Designing an antibody Fv against a Rieske domain-containing protein

The binder covers a surface of this Rieske domain-containing protein that consists mostly of loops, with a few strand residues among them. Nonpolar side chains lie there alongside acidic, basic and uncharged polar ones.

The target sequence is: MWVKVLDSAPKEGTMVKVTADDKNLFVTMNNGTLYAAENRCPHEDIELTLGCLKGNRVKCSLHGYSFDLVTGDSSEEDVDNMLTYPVKQENNEIYIEV

The starting Fv is: VH: EVQLVESGGGLIQPGGSLRLSCVVSGFTFSKYAMSWIRQAPGKGLEWVSVISEDGVAYYADSVKGRFTISRDSSQNTLYLQMNSLRAEDTAVYYCARVYNKFTAWGQGTLVTVSS VL: DIQMTQSPSPLSASVGDRVTITCQASQDIDDFVNWYQQKPGKAPKLLIHDADKLYAGVPSRFSGSGSGTDFTFTISSLQPEDIATYYCQQNFGLQVTFGGGTKVEIK

This is the structural model for those sequences.
């Protein structure tokens, strides 16, 4: 099911916290592509929006582990993947599929 | 043991279509993104496409609009539908696990596009 | 797209030599580089990820270093089974790209 989460896309290079179906998520516009993921670092449960974007990854603020925006894959082999979600823009509005 | 087995390659004329399959075993398929990478004979490696565990697909610019990656978790199978094939698509096509680093690879299937 | 320029290619060395291969990225890509080995007729195999992290089960004679634009892959003592082509790969951008490869031969 597609849920509206924002009236417009985030500014390029920023992460915006959103809620969909009681899930804590974020949306980002990174190098012209929209991504959405669970706003939780798999290692320490800290919000990923407290971290930063580097290339096509989000870096967690606590230990600096990075997670790929396409796949959620962790830079550390023993850390679980970040959960990713389908995201789209229609009529300037942003939707996540939950 | 992790295994990836590609099939569906062959000889095709320019403008034709082929569908490649990659059957996987030895890991939980639904938990991993999957990719296609190709290698033209005697040449280097070129990434083609990735599909996330949730089915979101991304493509190299050279194949956008012509190729479609898909997955079927019930059959542990990754697919690549290749349409409007060109001579420059001639390559060995590998399926690989993940995308940001390719941790496991199949042995490849040869696609030859020739008049 | 981010271009990866790999050198030397080809490379001839003797068993026991220290072998060094470099990749140069067309922009700053942090440490987002992986290295692969491809033996003739075989699929590639991951050796090094994130510039300097040895993948599980890979012999310790293989190593990597670098950040920014300049990256180095080293075989500390070349063995006969290390005859292969080696590729760097960036994953900084959405469009994944590989270096052109370095064929390592025994002279």
């Amino acid at each position: 099911m597609w849920v509206k989460v924002l009236d417009s896309a985030p500014k390029e290079g920023t992460m915006v916290k959103v809620t969909a179906d009681d899930k804590n998520l974020f949306v980002t516009m990174n190098n012209g592509t929209l991504y959405a993921a669970e706003n939780r670092c798999p290692h320490e449960d800290i919000e990923l929006t407290l971290g930063c974007l580097k290339g096509n990854r989000v870096k967690c603020s606590l230990h600096g582990y990075s997670f790929d925006l396409v796949t959620g894959d962790s830079s550390e082999e023993d850390v679980d993947n970040m959960l990713t979600y389908p995201v789209k823009q229609e009529n300037n509005e942003i939707y996540i599929e939950v | 043991e992790v295994q990836l087995v590609e099939s569906g390659g062959g000889l095709i004329q320019p403008g034709g279509s082929l569908r490649l399959s990659c059957v996987v075993s030895g890991f939980t398929f639904s938990k991993y993104a999957m990719s296609w990478i190709r290698q033209a004979p005697g040449k280097g490696l070129e990434w083609v496409s990735v599909i996330s565990e949730d089915g979101v697909a991304y493509y190299a610019d050279s194949v956008k609009g012509r190729f479609t990656i898909s997955r079927d978790s019930s059959q542990n199978t990754l697919y690549l539908q290749m349409n409007s094939l060109r001579a420059e698509d001639t390559a060995v096509y590998y399926c690989a696990r993940v995308y940001n680093k390719f941790t496991a690879w199949g042995q490849g299937t040869l696609v030859t596009v020739s008049s | 797209d981010i271009q990866m320029t790999q050198s030397p290619s080809p490379l001839s060395a003797s068993v026991g030599d220290r072998v060094t291969i470099t990749c140069q990225a067309s922009q700053d890509i942090d440490d987002f580089v992986n290295w692969y080995q491809q033996k003739p007729g075989k699929a590639p195999k991951l050796l090094i990820h994130d510039a300097d992290k040895l993948y599980a089960g890979v012999p310790s004679r293989f190593s990597g270093s670098g950040s920014g634009t300049d990256f180095t892959f080293t075989i500390s003592s070349l063995q006969p089974e290390d005859i292969a082509t080696y590729y760097c790969q960036q994953n900084f951008g959405l469009q994944v790209t590989f270096g052109g490869g370095t064929k390592v031969e025994i002279k």

Residues are numbered sequentially along each chain, without an antibody numbering scheme. All structures and effects described here come from computational prediction of the interface, and none is measured. Each variant is compared with the parent sequence, the best design up to that point.

What happens when heavy-chain Lys31 goes to Asn and light-chain His49 to Pro? Predicted binding is much weaker. Lys31 has no steady partner in the parent, and His49, a framework residue, only brushes the target's Ser75 and Glu77. The variant cannot be placed reliably on the target. Proline may distort the framework beside CDR-L2, but the two effects cannot be separated.

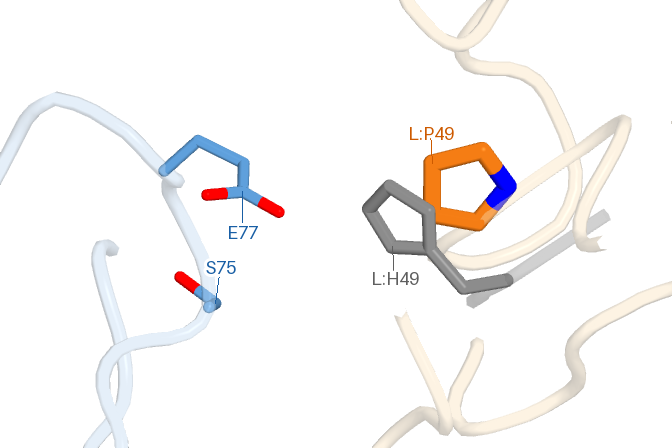
Light-chain His49 to Pro near target Ser75 and Glu77, with the old side chain gray, the new one orange and target residues blue. Each close-up shows one of several predicted models, with close polar atoms joined by dashes; the discussion ignores those that don't recur across predictions.

How does heavy-chain Tyr58 to Val fare with light-chain Asp30 to Tyr and Phe32 to Tyr? The variant ranks far worse and has no dependable pose. In the parent, Tyr58 rests on target Val70, Asp30 forms a salt bridge with target Lys59, and Phe32 lies against target Lys54 and Arg57. Tyrosine cannot supply that salt bridge and valine has less reach than a ring, so either loss could contribute.

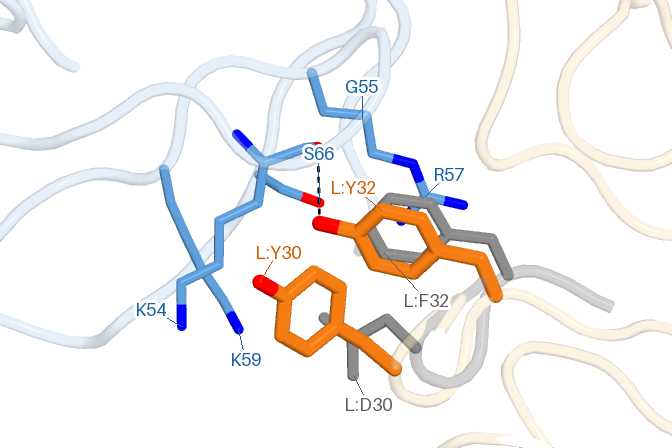
Light-chain Phe32 to Tyr and Asp30 to Tyr, with target Lys54, Arg57 and Lys59.

What about heavy-chain Tyr58 to Trp and Tyr99 to Lys, together with light-chain Leu94 to Pro? Computed binding goes up sharply, and this becomes the parent sequence. The pose shifts. Trp58 keeps target Val70 and extends its larger ring to Thr33 and Tyr35. Position 99, in CDR-H3, leaves target Asp68, Val70 and Thr71 to lie along Glu77 and hydrogen bond with Asn81 and the Val79 backbone. A positive, flexible side chain plausibly suits this acidic loop. Pro94, like leucine, only grazes the target. No single replacement can be credited from this variant.

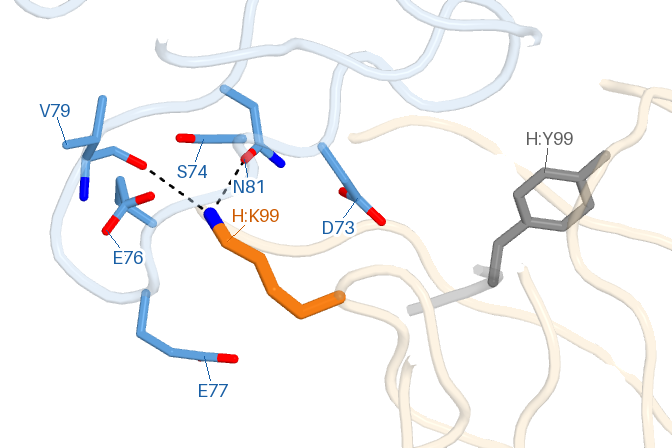
Heavy-chain Tyr99 to Lys, with the old binder laid onto the new pose, beside target Asp73, Glu77, Val79 and Asn81.

What follows from heavy-chain Val56 to Trp with Trp58 to Leu? Predicted binding falls a long way. Val56 sits against target Thr84, Tyr85 and Pro86, whereas Trp56 meets Val70 instead. Leu58 retains Val70 but loses Thr33 and Tyr35. Moving the large ring along CDR-H2 thus appears to give up two patches while crowding onto one residue.

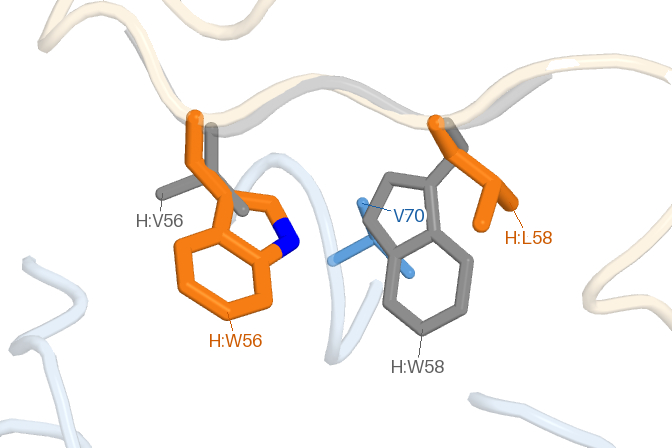
Heavy-chain Trp58 to Leu and Val56 to Trp near target Val70, with the old binder laid onto the new pose.

How do heavy-chain Lys31 to Leu and light-chain Phe92 to Gln compare with the parent? They rank much worse. Position 31 remains marginal, and Gln92 keeps both the contact with target Gly55 and a backbone hydrogen bond to Asn56. Elsewhere, heavy-chain Asp54 loses target Leu83, and heavy-chain Asn100 loses its bond to the target's Ser74 backbone. The contacts at the replaced positions do not explain so large a drop.

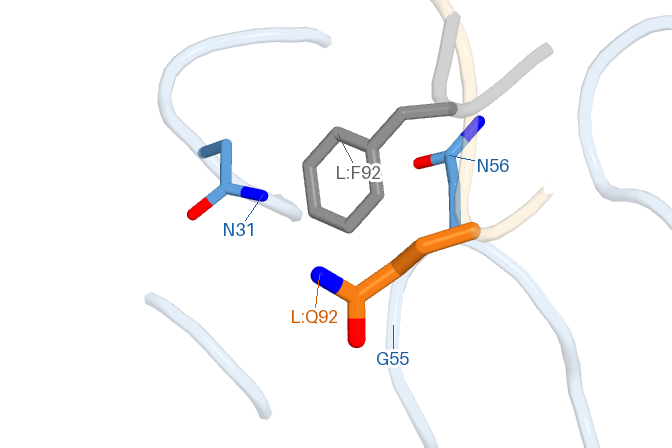
Light-chain Phe92 to Gln, with target Asn31, Gly55 and Asn56.

What is the effect of heavy-chain Ser52 to Thr and Glu53 to Phe? Predicted binding is stronger, and both are carried forward. Thr52 stays against target Thr71, though serine's hydrogen bond to Thr84 is gone. Glu53 contacts only target Asn81, while Phe53 spreads over Asn81, Met82 and Leu83. An aromatic ring probably suits those nonpolar neighbors better than a carboxylate, although neither replacement is tested alone.

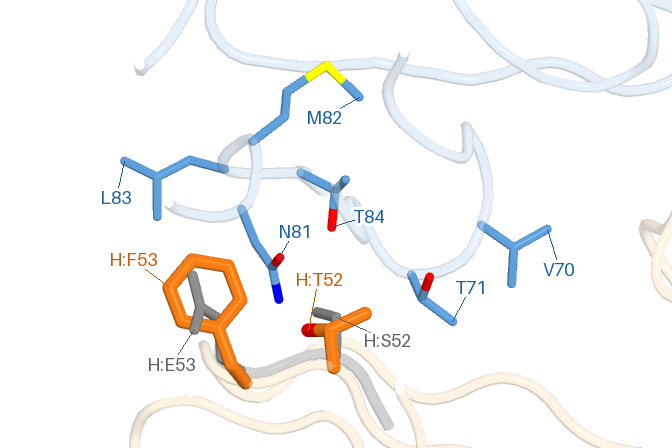
Heavy-chain Ser52 to Thr and Glu53 to Phe, with target Thr71, Asn81, Met82, Leu83 and Thr84.

What if heavy-chain Lys99 goes back to Tyr? Computed binding drops steeply, and no trustworthy pose emerges. In this parent, Lys99 lies against target Asp73 and hydrogen bonds with Ser74 and Asn81. A rigid, neutral ring is unlikely to reproduce that arrangement. This single replacement shows that lysine matters to the prediction in this background.

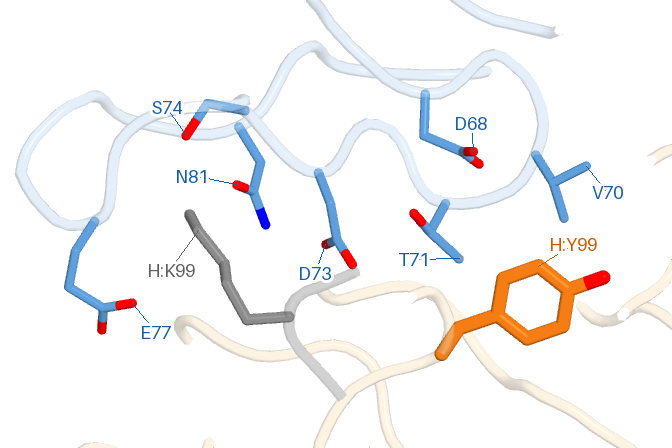
Heavy-chain Lys99 to Tyr, laid onto the earlier design's pose, with target Asp73, Ser74 and Asn81.

How does heavy-chain Thr52 to Leu do? It ranks far worse, with no reliable placement on the target. Thr52 sits against target Thr71, as serine does before it. Leucine is larger and lacks a hydroxyl, suggesting that the site needs a small side chain, a polar one, or both.

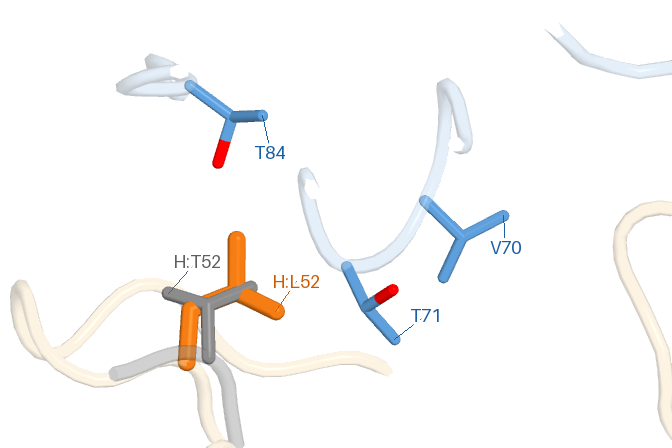
Heavy-chain Thr52 to Leu, laid onto the earlier design's pose, with target Val70, Thr71 and Thr84.

What comes of heavy-chain Tyr32 to Asn and Thr52 to Tyr, plus light-chain Pro94 to Phe? Predicted binding is far weaker. Asn32 loses tyrosine's hydrogen bond to target Glu77. Tyr52 adds target Val70 to its Thr71 contact, and Phe94 presses on target Asn56 and Val70, which proline only skims. However, the pose moves and heavy-chain Phe53 leaves target Asn81 and Leu83. The added bulk may displace the binder from more useful contacts.

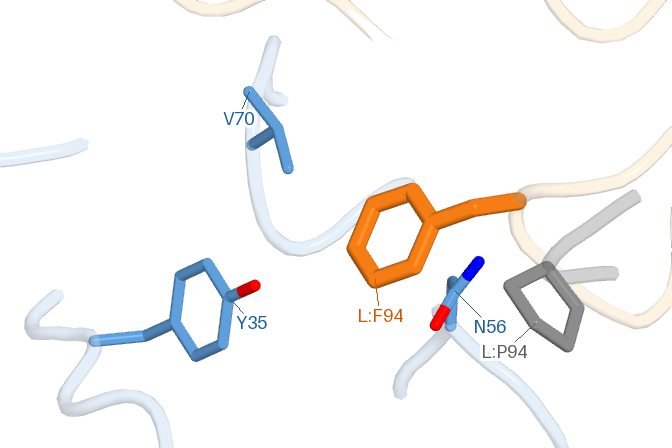
Light-chain Pro94 to Phe, with the old binder laid onto the new pose, beside target Tyr35, Asn56 and Val70.

What does heavy-chain Val98 to Ile do? Computed binding goes down substantially. Valine only brushes target Asp73, and isoleucine touches Thr71 and Asp73 just as lightly. Yet heavy-chain Trp58 loses a hydrogen bond to the target's Val70 backbone, and Lys99 loses its bond to target Ser74. The extra carbon may disturb the seating of the neighboring loops.

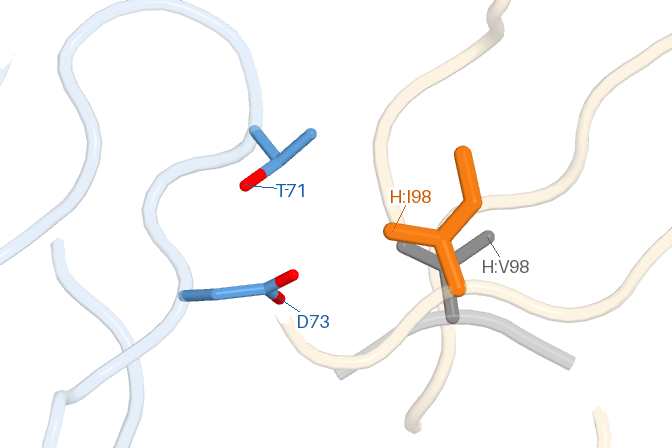
Heavy-chain Val98 to Ile, with target Thr71 and Asp73.

And heavy-chain Asp54 to Asn? This variant ranks better and becomes the parent sequence. Both side chains rest on target Leu83, and both residues hydrogen bond to the Thr84 backbone, so the contacts do not account for the gain. One possibility is that a neutral amide keeps the bond while being easier to bury beside leucine than a charge.

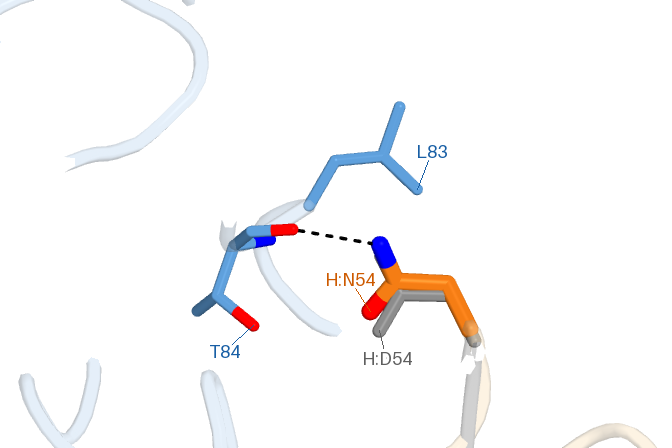
Heavy-chain Asp54 to Asn, with target Leu83 and Thr84.

Where does heavy-chain Asn54 to Met lead, combined with light-chain Asp30 to Glu and Pro94 to Glu? Predicted binding weakens greatly. Met54 keeps target Leu83 but loses the Thr84 backbone bond. Glu30 gains a bond to the target's Gly55 backbone, and Glu94 touches target Thr33 as proline does. Heavy-chain Lys31 and Lys99 also lose bonds, to target Asn81 and Ser74 respectively. The missing bond at position 54 or the new charge at 94 could be responsible.

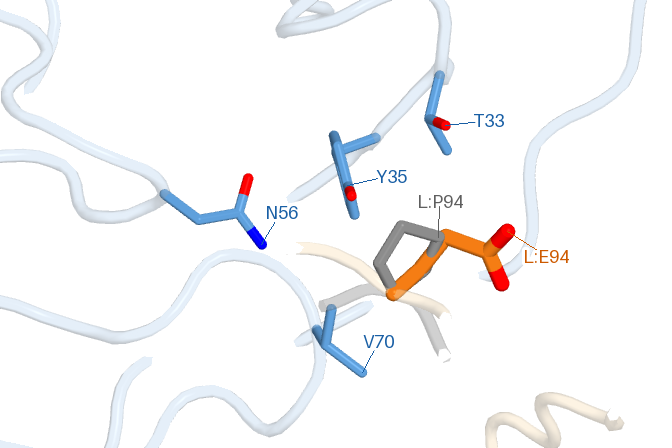
Light-chain Pro94 to Glu, with target Thr33, Tyr35, Asn56 and Val70.

What happens when heavy-chain Lys99 to Tyr is paired with light-chain Pro94 to Leu? The variant ranks much worse. With both starting residues restored, the pose shifts and Tyr99 returns to target Asp68, Val70 and Thr71, giving up lysine's bonds to Ser74 and Asn81. Leu94 makes only glancing contact, and heavy-chain Phe53 loses target Asn81. Tyrosine can therefore be accommodated, but apparently in a less favorable arrangement.

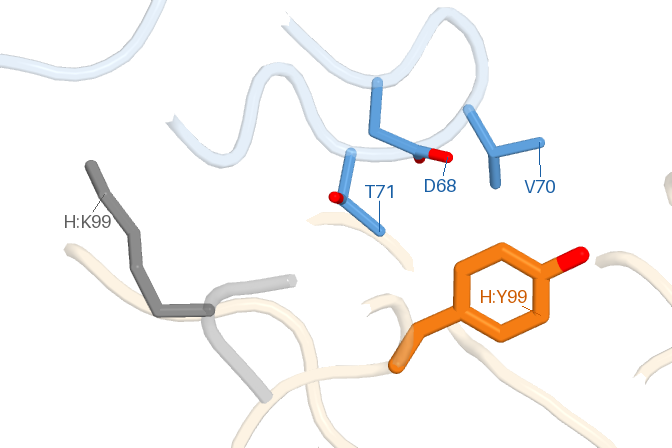
Heavy-chain Lys99 to Tyr, with the old binder laid onto the new pose, beside target Asp68, Val70 and Thr71.

How does heavy-chain Val98 to Gly fare? Computed binding goes down by a wide margin. Glycine, like valine, hardly meets target Asp73, but the pose shifts and heavy-chain Phe53 loses target Asn81 and Met82. Since both a larger and a smaller residue rank far worse, valine probably helps to shape CDR-H3 rather than contributing directly.

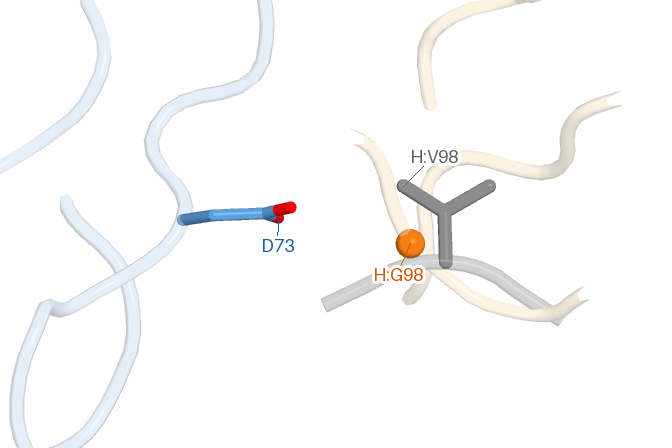
Heavy-chain Val98 to Gly, with target Asp73.

What is the result of heavy-chain Trp58 to Met? Predicted binding is much weaker. Met58 still reaches target Val70, but loses Thr33, Tyr35 and tryptophan's hydrogen bond to the Val70 backbone. New CDR-H3 contacts with target Glu77 do not compensate. The indole's breadth and its NH donor both seem useful, and methionine offers neither.

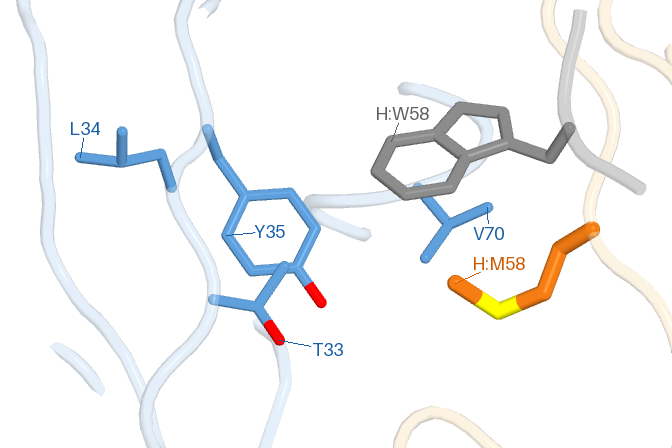
Heavy-chain Trp58 to Met, with target Thr33, Leu34, Tyr35 and Val70.

The best design overall carries heavy-chain Thr52, Phe53, Asn54, Trp58 and Lys99, with light-chain Pro94. It ranks far better than the start, and its predicted interface is confident.

Its sequence is: VH: EVQLVESGGGLIQPGGSLRLSCVVSGFTFSKYAMSWIRQAPGKGLEWVSVITFNGVAWYADSVKGRFTISRDSSQNTLYLQMNSLRAEDTAVYYCARVKNKFTAWGQGTLVTVSS VL: DIQMTQSPSPLSASVGDRVTITCQASQDIDDFVNWYQQKPGKAPKLLIHDADKLYAGVPSRFSGSGSGTDFTFTISSLQPEDIATYYCQQNFGPQVTFGGGTKVEIK

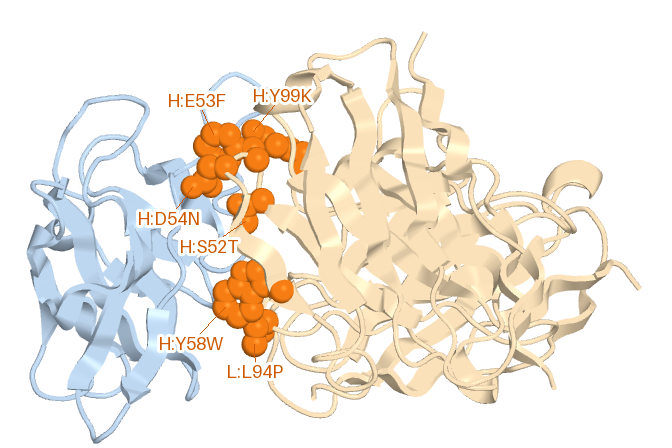
The final complex, with the target pale blue, the binder pale orange and side chains that differ from the start as orange spheres.

What, then, does this target want from a binder? The predictions favor an interface carried mainly by the heavy chain. In CDR-H2, they favor a small hydroxyl-bearing residue at 52 against target Thr71, an aromatic ring at 53 over target Asn81 to Leu83, and a neutral amide at 54 by the target's Thr84 backbone. Val56 covers target Thr84 to Pro86, and Trp58 spans target Thr33, Tyr35 and Val70. In CDR-H3, they favor valine at 98 and lysine at 99, which bonds to target Ser74 and Asn81.

Supporting contacts come from heavy-chain Tyr32 with target Glu77 and heavy-chain Asn100 with target Arg57, Asp73 and Ser74. Light-chain Phe32, Phe92 and Pro94 meet target Arg57, Gly55 and Thr33 respectively, though none of these is tested alone. On the heavy chain, the predictions argue against bulk at 52, an aliphatic side chain at 58, tyrosine at 99, and making position 98 either larger or smaller, even though it scarcely touches the target.